A phenylalanine on a helix near the target's C terminus marks this site, a hydrophobic patch that spreads onto neighboring strands and has glutamates at its edge. The target is 8-oxo-dGTP diphosphatase from Bacteroidota, and the binder is a helical minibinder of 63 residues. All structures and outcomes here come from computation, not experiment.

Target sequence: MEKPIQVTCAIIIKNNLVLAAQRSESMHLPLSWEFPGGKLEESESEEECLKREILEELDIEVDIQEKLAHYNHQYSGKKPIELIPFVCHFASGKIFLKEHKRADWFTVEELKQLDWAAADIPVLDSFLELFQNQLS

Starting binder: SRRANERRIEREEREYMAEQAGPIEREVARLVRGGMSPEEARKKVERRAVLAFILLRLAIAAQ

Here is the predicted structure of the unmutated complex.
């Protein structure tokens, strides 16, 4: 059994909106939407990785609030990945895109309508469950 | 304006967190009695409180 590549991802909330990023045309899964993040390196914690990747990709700072369940995924012809999702609050900065085509702030209802990368769908569902449980 | 709305939300968060001070201190004490370091306990409980506020705001906006 091949060890998965560990990938952090961030569900970033600012006020009453949630950040999502669109992959560029040159990326695997071009133009699909994702929660931004990146590969965990050997010398860092999961939280360090998440903050580093968000700063590198978007030039913003976040505060981590909660870790969600991990989800495994394997795209055809690729190594398996393990997504490590965190719910975060926007702390500071102004979005500057380094790799993504777009990044925008969406309502929860708008999030549901995006063309998500397959690996991110269980992460979105996990967040929506957390959100729904708060309503109860 | 956007800046005025952001300042209102920041004020509301501070007010919410102030209202949670009693519950926060009780939960921190419980976790410390259970063996967690005071620093770790406070971080965990405060993160949960901020999360609850964030999710409440999303829920209100969705109505």
């Amino acid at each position: 059994m091949e060890k998965p590549i560990q990938v952090t991802c961030a569900i970033i909330i600012k006020n009453n909106l949630v950040l999502a990023a669109q992959r560029s045309e040159s990326m695997h899964l071009p133009l699909s939407w994702e929660f931004p993040g990146g590969k965990l390196e050997e010398s860092e914690s999961e939280e360090e990785c998440l903050k580093r990747e968000i700063l590198e990709e978007l030039d913003i700072e976040v505060d981590i609030q909660e870790k969600l369940a991990h989800y495994n995924h394997q795209y055809s012809g690729k190594k398996p990945i393990e997504l490590i999702p965190f719910v975060c609050h926007f702390a500071s900065g102004k979005i500057f895109l380094k790799e993504h085509k777009r990044a925008d702030w969406f309502t929860v209802e708008e999030l549901k309508q995006l063309d998500w990368a397959a690996a991110d769908i269980p992460v979105l569902d996990s967040f929506l469950e957390l959100f729904q449980n708060q309503l109860s | 304006s956007r800046r005025a709305n952001e300042r209102r939300i920041e004020r509301e968060e501070r007010e919410y967190m102030a209202e949670q001070a009693g519950p926060i201190e009780r939960e921190v004490a419980r976790l410390v009695r259970g063996g967690m370091s005071p620093e770790e306990a406070r971080k965990k409980v405060e993160r949960r409180a901020v999360l609850a506020f964030i999710l409440l705001r999303l829920a209100i906006a969705a109505q």

Each round makes substitutions in the running best, initially the starting binder.

Round 1 is p.Arg57Ser, in binder helix 2, where the arginine grazes target Asn15 and Asn16. Under this substitution, predicted binding is essentially unaffected, and the running best stays. Ser57 hydrogen-bonds to target Asn16 while binder Leu58 loses contact with target Val108, so gain and loss may cancel.

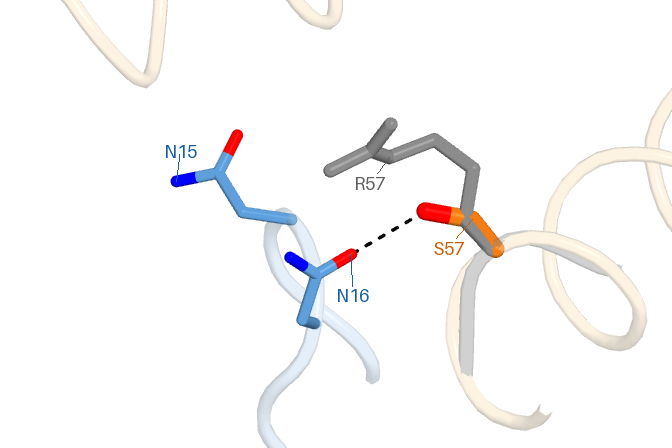
The p.Arg57Ser substitution, with the old side chain gray, the new one orange, and target Asn15 and Asn16 blue. The close-ups each come from a single predicted structure, whose polar contacts are dashed; the text counts only contacts that most of the models share.

Round 2 is p.Glu13Asn + p.Leu55Asn. Glu13, in helix 1, brushes target His89, while Leu55, in helix 2, rests against target Phe127, Leu130 and Gln134. Here is the call: predicted binding is down, and the pair is dropped. The binder cannot be placed reliably. Lost hydrophobic packing at position 55 is plausible, though this round cannot separate the substitutions.

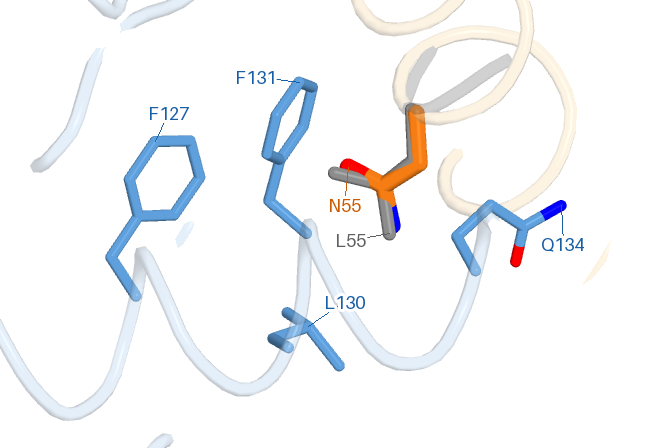
The p.Leu55Asn substitution, laid onto the earlier pose, with target Phe127, Leu130, Phe131 and Gln134.

Round 3 is p.Arg47Glu, in helix 2. Binder Arg47 forms a salt bridge with target Glu47, hydrogen-bonds to the backbone of target Ile64, and lies against that residue and Gln65. The variant is predicted to reduce affinity and is set aside. Its contacts are uncertain, but glutamate cannot donate that hydrogen bond and probably repels the target's carboxylate.

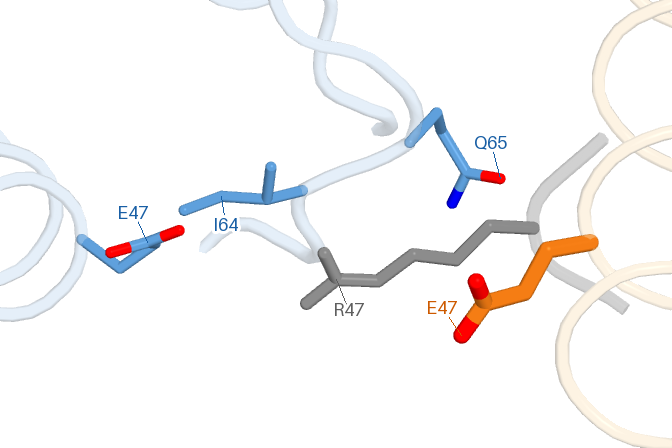
The p.Arg47Glu substitution beside target Glu47, Ile64 and Gln65.

Round 4 is p.Leu58Ile + p.Ala59Val, at the end of helix 2. Leu58 nestles among target Ile13, Asn16, Val18, Val108 and Phe131, and Ala59 meets target Phe131 and Leu135. Under this pair, modelled binding is worse, so neither is kept. No dependable complex emerges. Both new residues are beta-branched, which may strain the helix or crowd the patch.

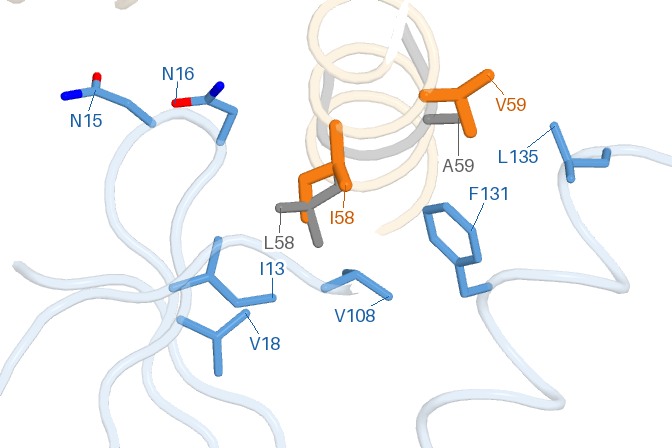
The p.Leu58Ile + p.Ala59Val pair among target Ile13, Asn16, Val18, Val108, Phe131 and Leu135.

Round 5 is p.Glu6Asp + p.Arg47Thr. Glu6, in helix 1, skims target Lys14 and Asn15, while Arg47 engages target Glu47, Ile64 and Gln65. The call is that computed binding is down, and the running best stands. The pose is unresolved. Threonine is short and uncharged, so a missing salt bridge is a likely cause, although Asp6 may contribute.

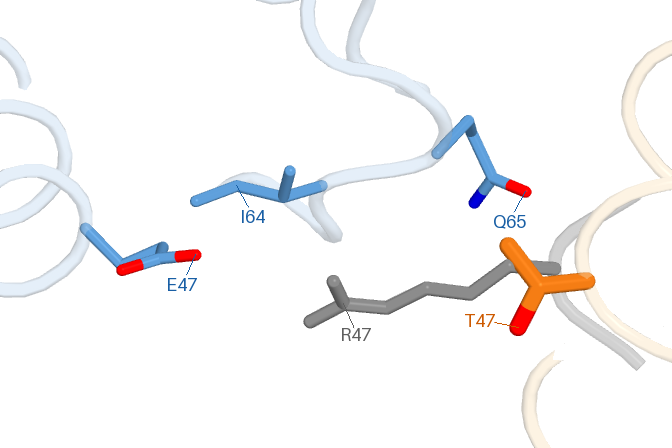
The p.Arg47Thr substitution with target Glu47, Ile64 and Gln65.

Round 6 is p.Leu55Asn alone, replacing the leucine that faces target Phe127, Leu130 and Gln134. In the modelled complex this is an affinity-reducing change, and it is discarded. Placement is again unreliable. This substitution suffices for a loss without p.Glu13Asn, probably because a polar amide suits this largely nonpolar surface poorly.

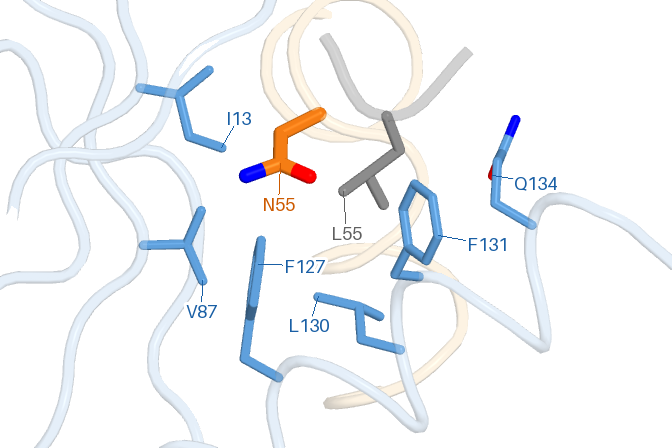
The p.Leu55Asn substitution, overlaid on the earlier pose, with target Ile13, Val87, Phe127, Leu130, Phe131 and Gln134.

Round 7 is p.Ala59Thr, where the alanine's methyl group touches target Phe131 and Leu135. Under p.Ala59Thr, predicted binding is worse, and alanine stays. There is no trustworthy geometry to inspect, but the position may need a small, helix-favoring residue, and threonine is bulkier, more polar and beta-branched.

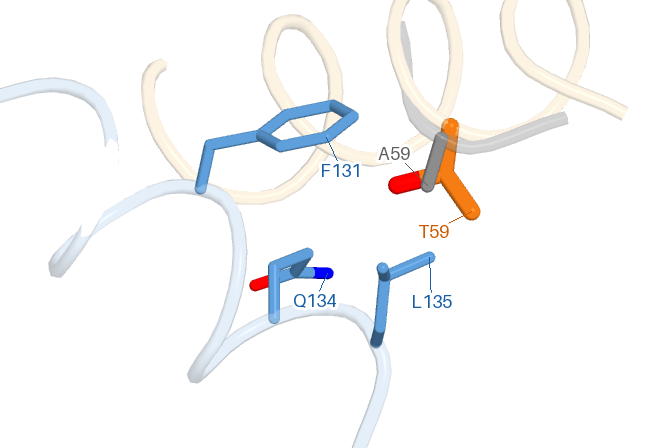
The p.Ala59Thr substitution near target Phe131, Gln134 and Leu135.

Round 8 is p.Leu51Val + p.Leu55Tyr, both in helix 2. Leu51 lies across target Gln65, Glu66, Val87 and Leu130, and Leu55 contacts target Phe127, Leu130 and Gln134. Here is the call: expected binding is down, and both leucines remain. The new contacts are unclear. Valine may fall short of the strands, tyrosine may be too large, or both.

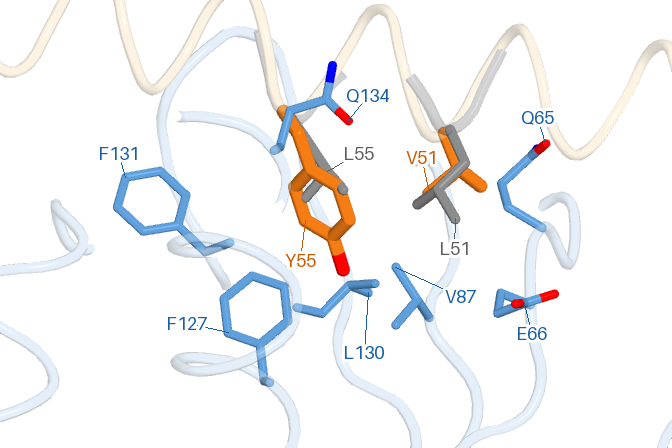
The p.Leu51Val + p.Leu55Tyr pair, laid onto the earlier pose, with target Gln65, Glu66, Val87, Phe127, Leu130 and Gln134.

Round 9 is p.Leu56Val + p.Ala61Leu. Leu56, in helix 2, just reaches target Gln134, and Ala61, in the following loop, sits against target Asn16. Under these substitutions, computed binding is worse, and neither carries forward. The binder finds no convincing position. Valine could weaken the helix, or leucine could crowd the target's loop.

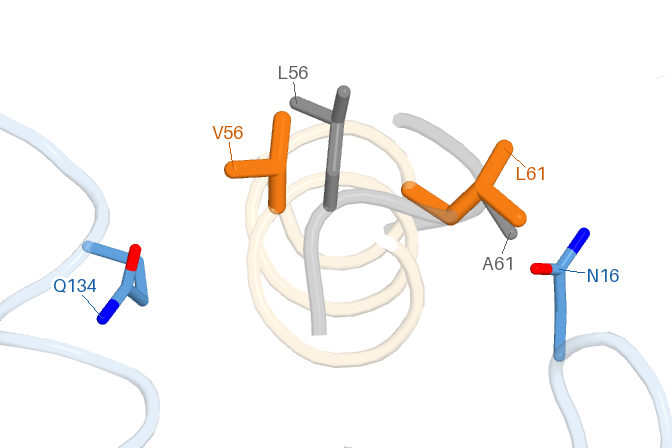
The p.Leu56Val + p.Ala61Leu pair with target Asn16 and Gln134.

Round 10 is p.Leu51Ser + p.Arg57Ser. Leu51 covers target Gln65, Glu66, Val87 and Leu130, while Arg57 lightly touches target Asn15 and Asn16. The variant is predicted to reduce affinity and is not kept. Its arrangement is uncertain. Since p.Arg57Ser alone is about neutral, losing the bulk of Leu51 is the likelier cause.

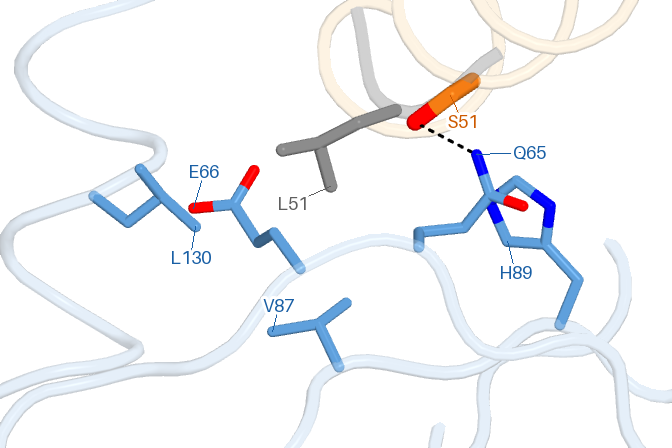
The p.Leu51Ser substitution with target Gln65, Glu66, Val87, His89 and Leu130.

Round 11 is p.Leu56Phe + p.Ala59Gly. Leu56 grazes target Gln134, and Ala59 abuts target Phe131 and Leu135. The call is that modelled binding is down, leaving the running best unchanged. No reliable pose results. Glycine removes the contacting methyl and may loosen the helix, though the phenylalanine could also be responsible.

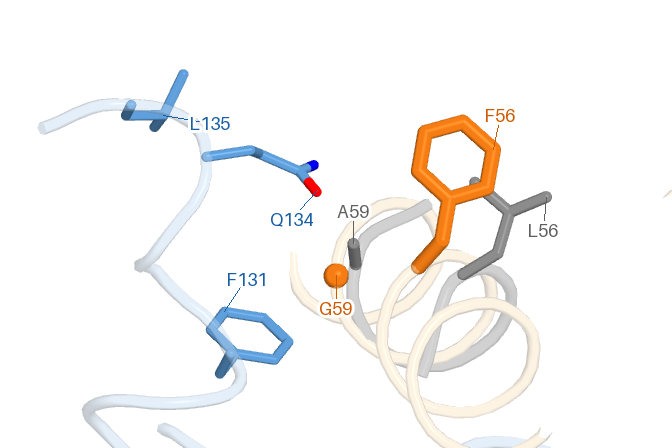
The p.Leu56Phe + p.Ala59Gly pair beside target Phe131, Gln134 and Leu135.

Round 12 is p.Leu55Ser + p.Ala61Gln. Leu55 leans on target Phe127, Leu130 and Gln134, and Ala61 on target Asn16. Under this pair, predicted binding is worse, and both are dropped. The interface is poorly defined. A polar residue at position 55 would fit the asparagine result, but the effect of Gln61 is not isolated.

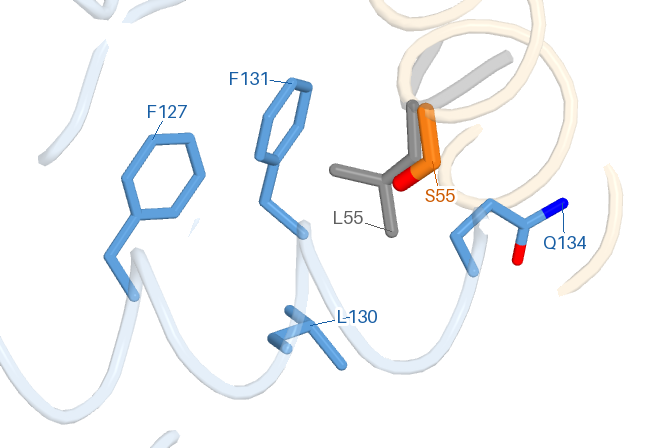
The p.Leu55Ser substitution, overlaid on the earlier pose, with target Phe127, Leu130, Phe131 and Gln134.

Round 13 is p.Ile54Leu, in helix 2, where the isoleucine meets the target's strands at Ile13 and His89. In the modelled complex this is an affinity-enhancing change, and it becomes the running best. Leu54 has the same partners, so the contacts do not explain the gain. Leucine's greater helix propensity or different shape may help.

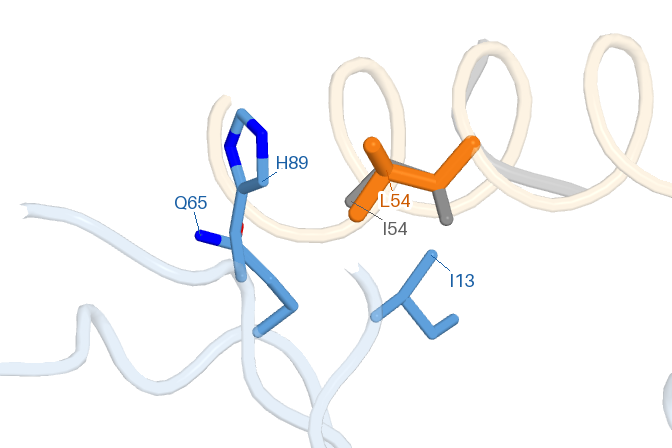
The p.Ile54Leu substitution with target Ile13, Gln65 and His89.

Round 14 is p.Arg57Ala + p.Ala62Pro. Arg57 brushes target Asn15 and Asn16, and Ala62, in the terminal loop, has no lasting target contact. Here is the call: predicted binding is up, and both join the running best. Ala57 remains marginal and Pro62 has no steady partner. Elsewhere, binder Ile9, Leu56 and Leu58 gain packing with target Asn16, Gln134 and Phe127, respectively, while binder Ala61 eases off target Asn16. Together, the substitutions may let the binder settle differently.

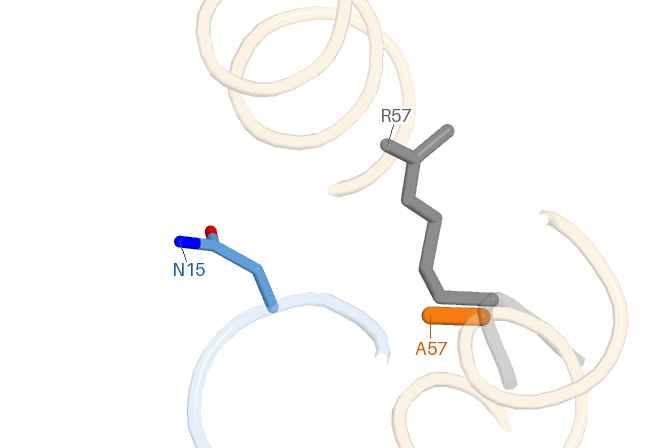
The p.Arg57Ala substitution near target Asn15.

Round 15 is p.Glu13His, where the glutamate only skims target His89. The variant is predicted to be about affinity-neutral and is not adopted. Histidine makes the same faint contact, suggesting that this position is peripheral.

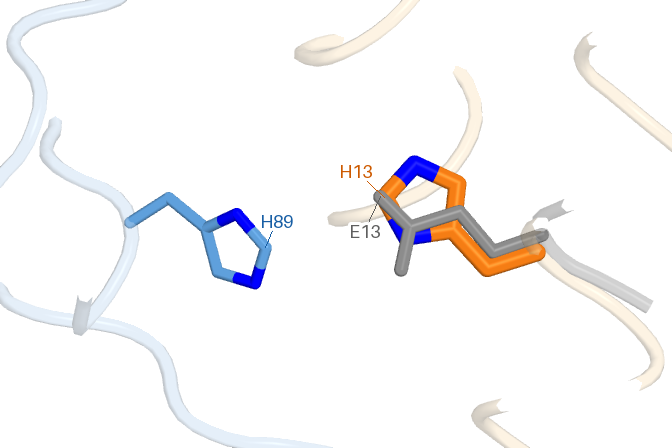
The p.Glu13His substitution beside target His89.

Round 16 is p.Arg48Lys + p.Ala61Pro. Arg48, in helix 2, has no consistent target partner, and Ala61 now only grazes target Asn16. Under this pair, computed binding is better, and the variant becomes the running best. Lys48 forms a salt bridge with target Glu66, while Pro61 keeps the light contact. The bridge may help, as may a stiffer loop, but neither is tested alone.

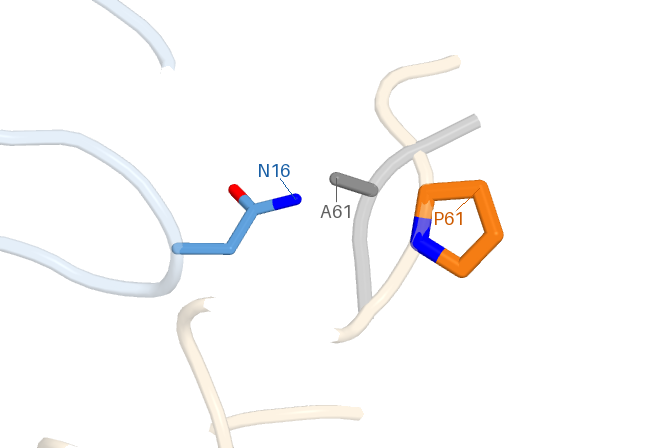
The p.Ala61Pro substitution near target Asn16.

Round 17 is p.Leu58Arg. Leu58 is now surrounded by target Ile13, Asn16, Leu17, Val18, Val108, Phe127 and Phe131. The call is that predicted binding is sharply down, and leucine stays. The complex cannot be modelled with confidence. Burying a long, charged side chain in this mostly hydrophobic pocket is probably very costly.

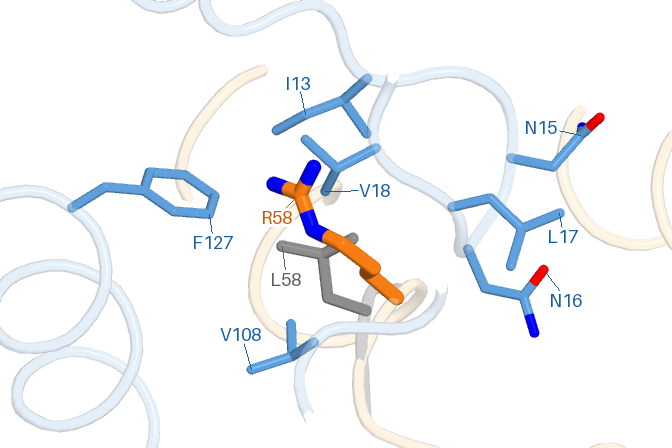
The p.Leu58Arg substitution, laid onto the earlier pose, with target Ile13, Asn16, Leu17, Val18, Val108 and Phe127.

The overall best is the round 16 design, carrying p.Arg48Lys + p.Ile54Leu + p.Arg57Ala + p.Ala61Pro + p.Ala62Pro. Its predicted binding is far better than that of the start, and its interface is confidently modelled.

Final binder: SRRANERRIEREEREYMAEQAGPIEREVARLVRGGMSPEEARKKVERKAVLAFLLLALAIPPQ

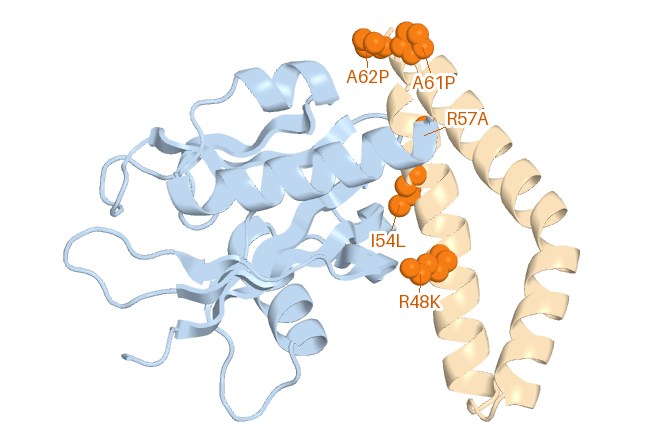
The final complex, with the target pale blue, the binder pale orange, and side chains that differ from the start as orange spheres.

The predictions favor a binder helix with leucines at positions 51, 54, 55 and 58. Leu51 and Leu54 cover the target's strands, Leu55 meets its C-terminal helix, and Leu58 fills the pocket beside target Phe131, with a small, helix-friendly Ala59 alongside. At the acidic edge they favor positive charge: binder Arg47 for target Glu47 and, less certainly, binder Lys48 for target Glu66. Binder Ala57, Pro61 and Pro62 are supported only as members of pairs, and position 13 appears to matter little. The things to avoid are charge at binder position 58, polar residues at 55 and probably 51, beta-branching at 59, and an acidic or short side chain at 47.